# A nanobody interface with a SirA family protein

The target is a SirA family protein from Paracoccaceae.

Target sequence: MNTGVGQGEVELDCEGLLCPLPVLRARKRLLAMAPGQVLALRASDAMAAVDLPHFCAGAGHEFLGAESVGAVTVYRIRRGADQQNAGE

Starting nanobody, numbered sequentially along the chain: ELQLVESGGGLVQAGGSLTVSCAASGFVSGILVDGWSRQAPGKERELVAAIIYGKFLVYADTVKGRFTISRDNAKNTLYLQMNSLKPEDTAMYYCAKYVPRGGGLIAYWGQGTQVTVSG

Backbone model:
């Protein structure tokens, strides 16, 4: 069990990946998650601090925060609701 | 119109400290990220510190533990405190504000302030 991730969070390891790869990985993973689930994404590229909040705003996901953990930053993103006209 | 002016650069010996400032004037709503980037001769500009939504602090690995980004909202001024400076920190330092516009992201940049670290 990974002690850096809360129960029920989805982990995504993007350490060492450069822009735009962390965002592309986040986008794919979030689409496979249910609304309300939280993604915990590890990244070392500082540009993720710009790219991930911008992606969340455009895609309708909630940017919950960024926390430094050793050499990486852990970004937490809540999967947004399906947009208008999305069935259910 | 948003204008950003950096100041506080200069020459400092290795191991020393320096604070650079970025005074903002004018108005822009919806600022997503406040940041400091640097560009050394012959290199690409790199982001070294950022504040996301005015709350979450992020640093490049090369400056963690040595640099501190902060903001004074009353003065509309962004700061970068640089400690334990190394010759490798020699660069032009730019502040930026990143703003969503029309589905994209616009960065407003200052003119830069030179920091030179002699060994």
């Amino acid at each position: 069990m990974n002690t850096g991730v809360g129960q029920g969070e989805v982990e995504l390891d993007c350490e060492g990946l450069l822009c735009p790869l962390p965002v592309l990985r986040a986008r794919k993973r979030l689409l496979a998650m249910a609304p309300g689930q939280v993604l915990a994404l590890r990244a070392s590229d500082a540009m993720a601090a710009v790219d991930l909040p911008h992606f969340c705003a455009g895609a309708g996901h909630e940017f919950l925060g960024a926390e430094s953990v050793g050499a990486v930053t852990v970004y937490r993103i809540r999967r947004g609701a399906d947009q208008q006209n999305a069935g259910e | 119109e948003l204008q950003l002016v950096e100041s506080g650069g200069g020459l400092v010996q290795a191991g020393g400290s320096l604070t650079v400032s970025c005074a903002a004037s004018g108005f822009v709503s919806g600022i997503l990220v406040d940041g400091w980037s640097r560009q050394a001769p012959g290199k690409e500009r790199e982001l070294v510190a950022a504040i996301i939504y005015g709350k979450f602090l992020v640093y490049a690995d090369t400056v963690k533990g040595r640099f501190t980004i902060s903001r004074d909202n009353a003065k509309n001024t962004l700061y970068l405190q640089m400690n334990s400076l190394k010759p490798e920190d020699t660069a032009m330092y730019y502040c930026a504000k990143y703003v969503p516009r029309g589905g994209g992201l616009i960065a407003y940049w200052g003119q830069g302030t030179q920091v030179t670290v002699s060994g």

All structures and outcomes here are computed predictions, and none has been tested by experiment.

## The binder loops at target V50, H54 and F63

The first step is F56N/Y98M in the binder, and when it is modeled, the complex is greatly destabilized. In the starting design, F56 of CDR2 lies against target F63 and G65, while Y98 of CDR3 covers target V50. The variant has no reliable placement on the target. Losing both rings probably removes useful nonpolar surface, though their shares cannot be separated.

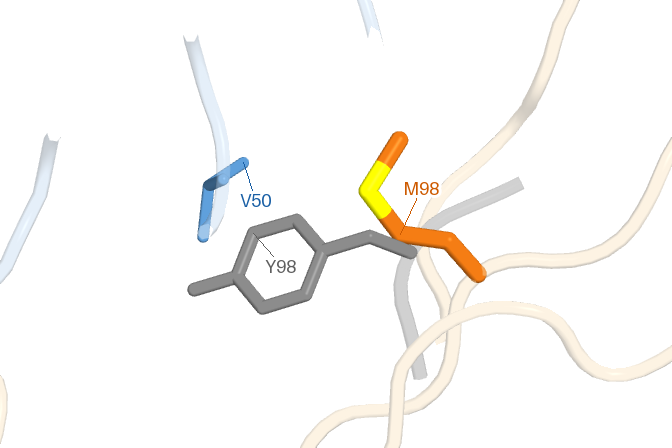
Y98M beside target V50, with the variant laid onto the earlier pose, the old side chain gray, the new one orange and the target blue. Each close-up shows one of several predicted models, with close polar atoms joined by dashes; the text goes by what most predictions agree on, which may be fewer bonds.

Carrying G103S/L105F, the binder is predicted to bind far worse than the starting design, which is still the current lead. Both CDR3 positions originally face target H54, with G103 grazing it and L105 resting against it. No convincing complex emerges, perhaps because the enlarged residues crowd the target helix.

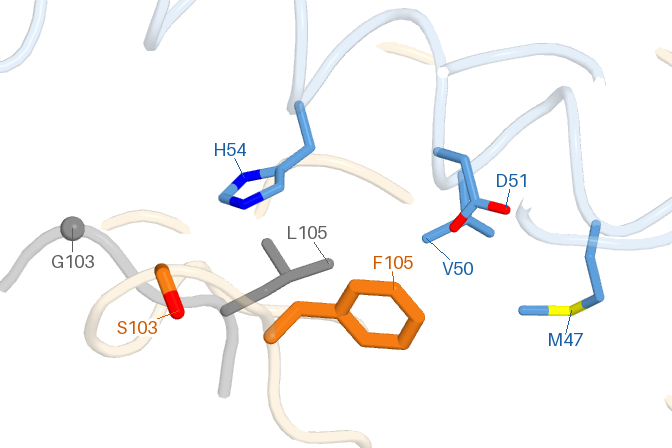
G103S/L105F with target M47, V50, D51 and H54.

The V33F/I52Y variant's modeled engagement with the target fades sharply. In the current lead, V33 of CDR1 meets target V50, and I52 of CDR2 fits among target A49, P53 and F63, where helix meets strand. Aromatic rings may be too large for these spaces, and the variant finds no clear binding mode.

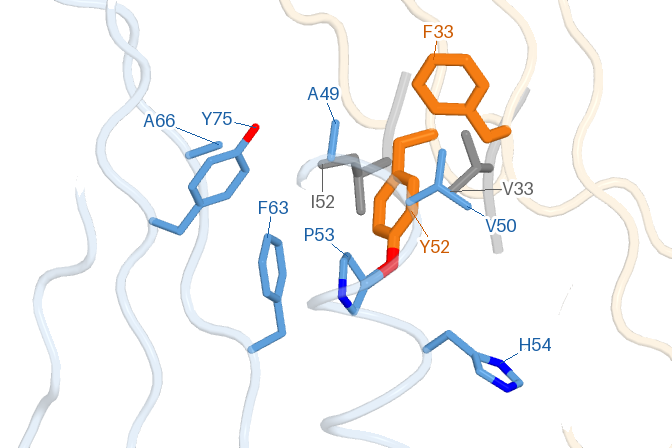
V33F/I52Y among target A49, V50, P53, F63 and their neighbors.

After Y53R/F56W, the predicted interface is more stable. Binder Y53 leaned on target F63, whereas R53 only brushes target P53, A57 and F63. Binder W56 keeps the phenylalanine's contacts with target F63 and G65 and adds L64. The broader indole plausibly helps by covering more of the strand, although neither change is tested alone. Both carry forward in the new lead.

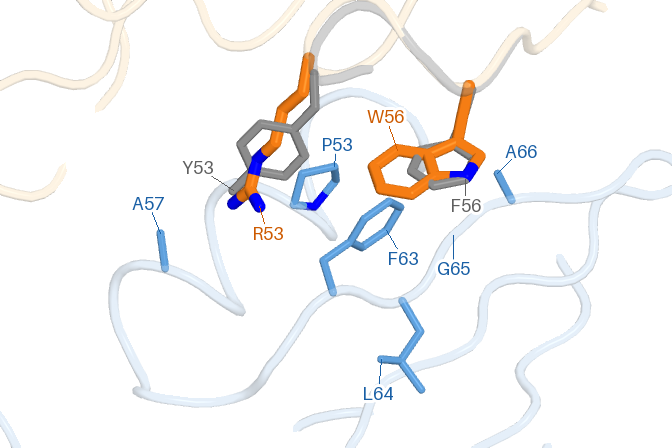
Y53R/F56W with target P53, A57 and the strand from F63 to A66.

When V33Y is introduced, the complex is predicted to be far weaker than with the current lead. The valine's contact with target V50 gives way to an uncertain arrangement of the whole binder. This single change suggests that position 33 has room for a compact side chain but not a phenol ring.

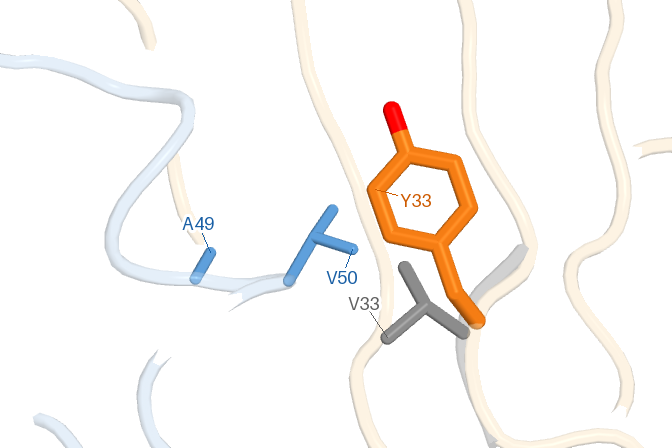
V33Y, laid onto the earlier pose, beside target A49 and V50.

## The target strand and the neighboring helix

When W56Y/L105V is modeled, the complex is strongly destabilized. Binder Y56 still lies on target F63 and G65, but trades packing against L64 for a hydrogen bond to its backbone. Binder V105 retains target H54 and also meets V50. These contacts do not explain so large a loss, and they show that a variant can gain a hydrogen bond yet fare worse.

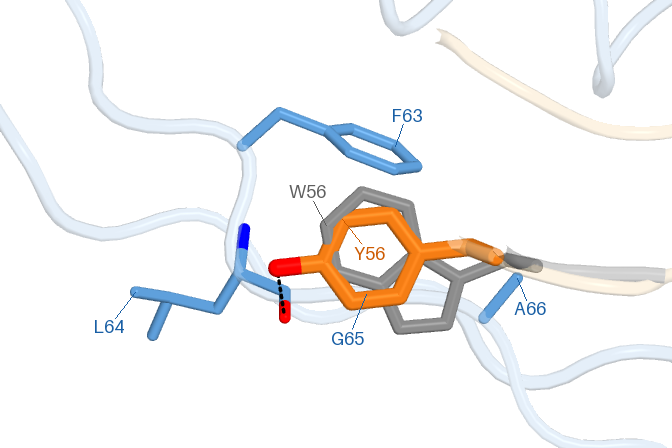
W56Y along target F63, L64, G65 and A66.

Carrying R53F/W56S, the binder is expected to bind far worse than the current lead, and it cannot be placed with confidence. Binder R53 touched the target only lightly, while W56 spanned target F63 to G65. A small, polar serine cannot cover that stretch, making it the likelier cause, though the pair leaves this unproven.

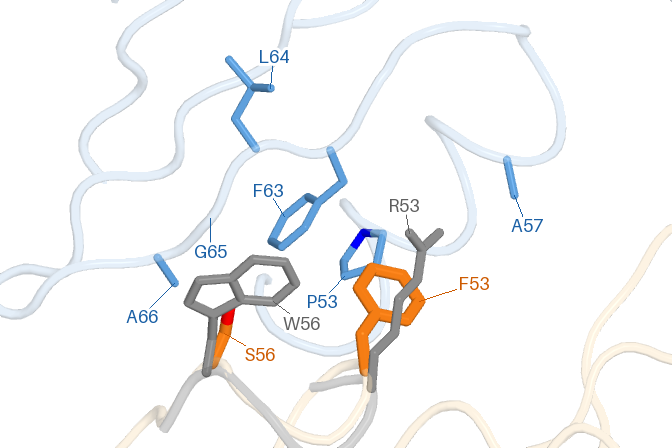
R53F/W56S, laid onto the earlier pose, with target P53, A57 and F63 to A66.

The I52F/V58N variant's predicted engagement falls steeply, leaving no well-defined complex. In the current lead, I52 sits among target A49, P53 and F63, and V58 meets target A49 and T73. A rigid ring may fit poorly at the first site, and an amide may be costly to shield from water at the second.

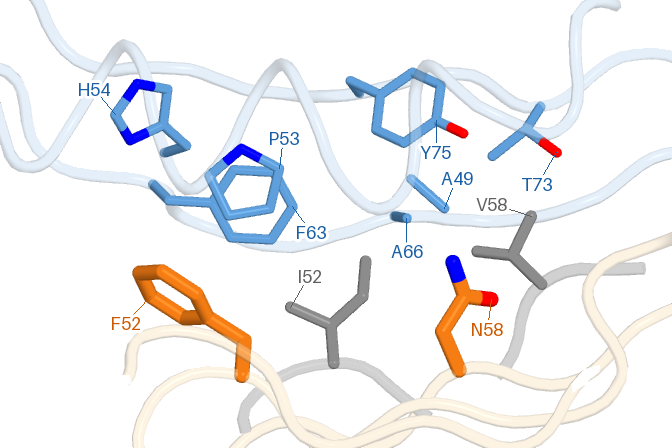
I52F/V58N with target A49, P53, F63, T73 and nearby residues.

## Around target H54 and V50

After P100H, the modeled interface is more stable. The CDR3 proline only skimmed target H54, whereas histidine hydrogen-bonds to it and lies against both H54 and A57. Binder L105 also gains contact with target V50. An imidazole offers a flat face and polar nitrogens together, which seems to suit this part of the helix, and removing proline may let the loop adjust. P100H joins the current lead.

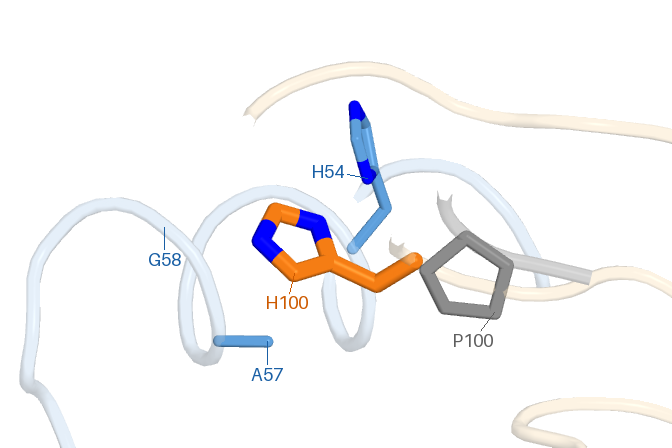
P100H beside target H54, A57 and G58.

When V33F is introduced alone, the computed complex is far weaker. The valine rested on target V50, but the variant has no dependable orientation. Phenylalanine fares like tyrosine here, which points to the bulk of the ring rather than the hydroxyl.

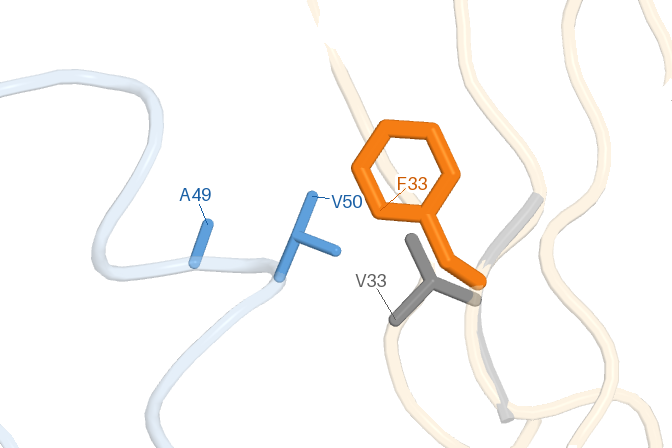
V33F beside target A49 and V50.

When W56N/G104Y is modeled, the complex is severely destabilized and its geometry becomes uncertain. In the current lead, W56 stretches along target F63 to A66, and G104 just reaches target H54. Asparagine would give up much of the strand coverage, in line with the earlier small polar replacements, but tyrosine may also disturb CDR3.

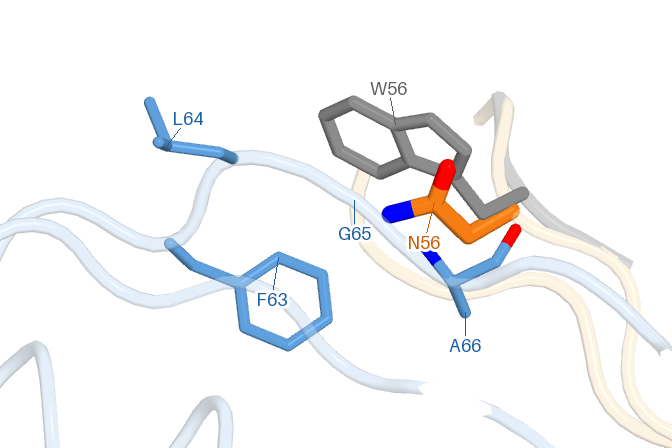
W56N, laid onto the earlier pose, along target F63 to A66.

Carrying V58I/G103A, the binder is predicted to bind worse than the current lead. Binder I58 keeps the valine's contact with target A49 and adds T73, while A103, like the glycine, hardly meets target H54. The contacts offer no clear reason for the decline.

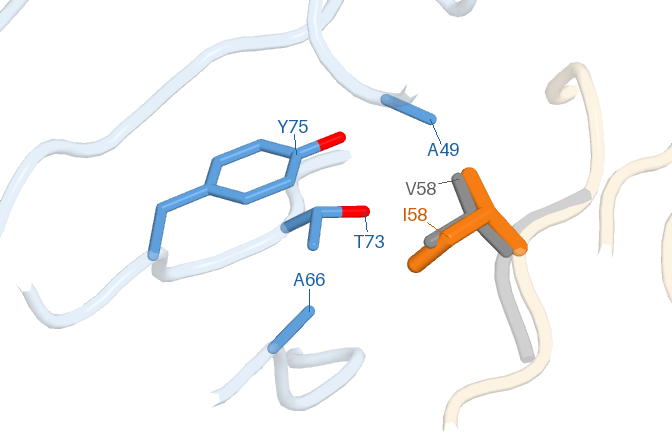
V58I with target A49, A66, T73 and Y75.

The Y98G/L105F variant's engagement is expected to fade drastically, and no trustworthy placement remains. Binder Y98 and L105 both lay on target V50, with L105 also meeting H54. Glycine removes a side chain and may loosen the loop, while phenylalanine may not fit where leucine did. Either could account for the loss.

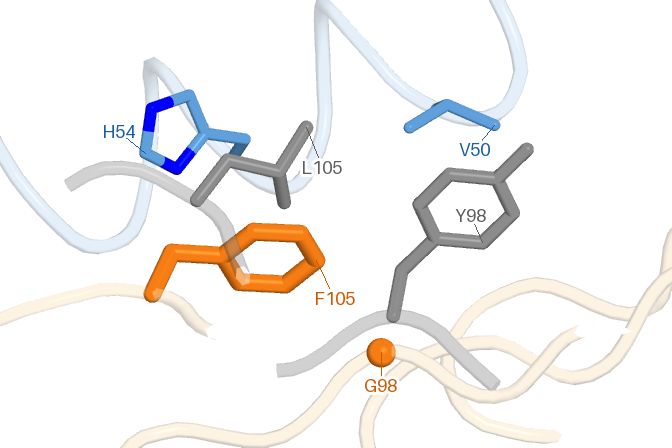
Y98G/L105F, laid onto the earlier pose, with target V50 and H54.

After L105A, the predicted interface is much less stable. The alanine still touches target H54 and forms a hydrogen bond to it through its own backbone, but the leucine's contact with target V50 is gone. This isolated change suggests that leucine's nonpolar reach across a turn of the helix is worth more than the new bond.

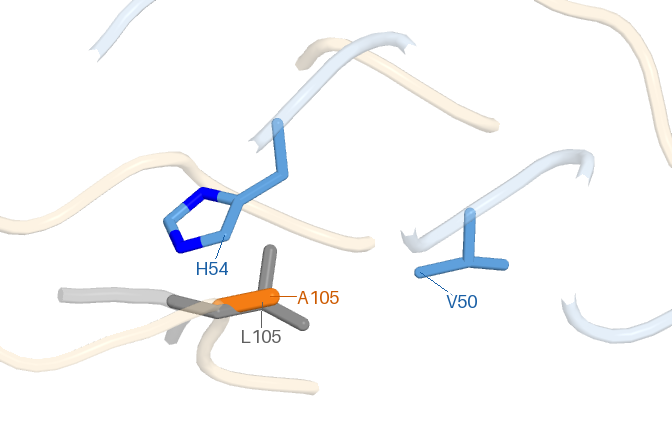
L105A beside target V50 and H54.

## Target F63 and the adjoining helix face

When I31V/R53Y is introduced, the complex is predicted to be tighter. Binder position 31, in CDR1, makes no lasting target contact with either side chain. At binder position 53, the tyrosine of the starting sequence replaces arginine's glancing contacts with packing against target F63. That aromatic pairing is a plausible source of the gain, though an indirect effect of V31 cannot be excluded. Both changes enter the current lead.

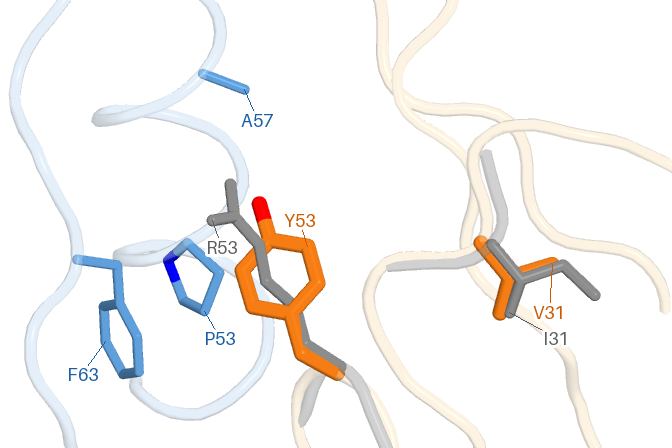
I31V/R53Y with target P53, A57 and F63.

When Y98W/G104K is modeled, the complex is essentially unaffected. Binder W98 covers target V50 as tyrosine did, and K104 stays at the fringe of target H54. Another aromatic residue apparently serves at position 98, at least in this pairing, but neither change is kept.

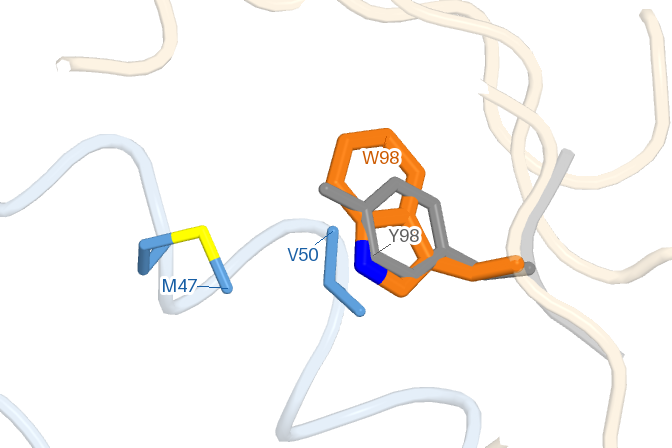
Y98W beside target M47 and V50.

Carrying I52L, the binder is predicted to bind far worse than the current lead. The isoleucine's fit among target A49, P53 and F63 gives way to a poorly defined complex. Since the two residues are isomers of similar hydrophobicity, the position of the branch probably matters.

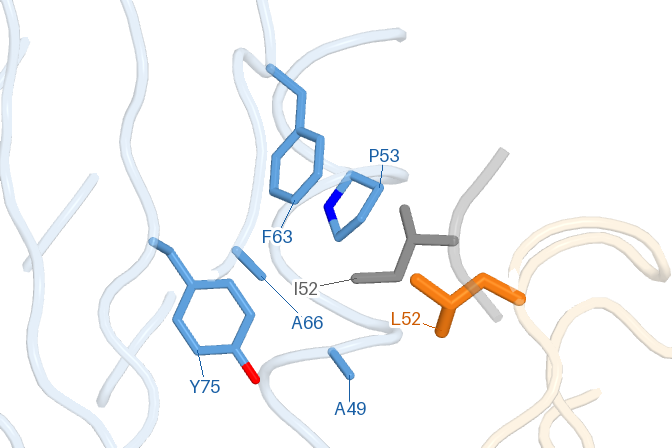
I52L among target A49, P53, F63, A66 and Y75.

## The interface as a whole

The best design in the series differs from the start by I31V/F56W/P100H. It is predicted to bind far better, and its interface is modeled with confidence.

Its sequence: ELQLVESGGGLVQAGGSLTVSCAASGFVSGVLVDGWSRQAPGKERELVAAIIYGKWLVYADTVKGRFTISRDNAKNTLYLQMNSLKPEDTAMYYCAKYVHRGGGLIAYWGQGTQVTVSG

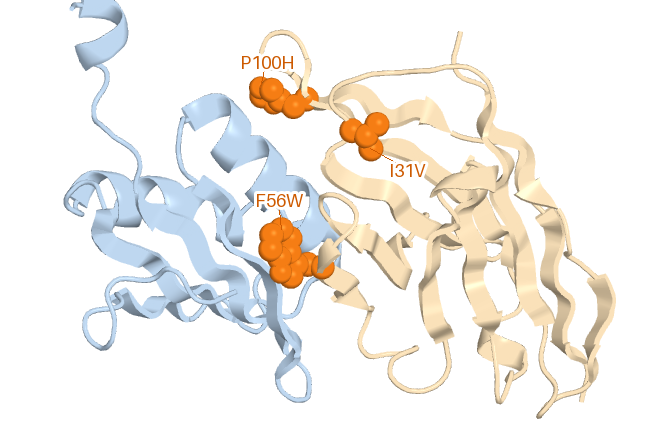
The whole final complex, with the target pale blue, the binder pale orange and the side chains that differ from the start as orange spheres.

The predictions favor a largely nonpolar binder surface that spans the target helix from A46 to A57 and the strand from F63 to A66. Along the strand they favor aromatic residues in CDR2, with Y53 against target F63 and the broad ring of W56 covering its length, although these preferences come from paired changes.

Toward the helix, they favor compact, beta-branched side chains: binder V33 on target V50, and I52 between helix and strand. In CDR3 they favor an aromatic residue at 98, a leucine at 105 that bridges target V50 and H54, and a histidine at 100 that both touches and hydrogen-bonds to target H54. Binder V58 rests on target A49. Binder L32 meets target H54, framework L47 meets target A46 and M47, and framework K64 bonds to the backbone of target G70, but these three binder positions are never varied.

The predictions argue against aromatic rings at binder position 33, even a conservative leucine at 52, and shortening 105 to alanine. Less directly, they disfavor rings at 52 and 105, small polar residues at 56, and loss of the ring at 98. Where a new hydrogen bond comes at the expense of nonpolar packing, they favor keeping the packing.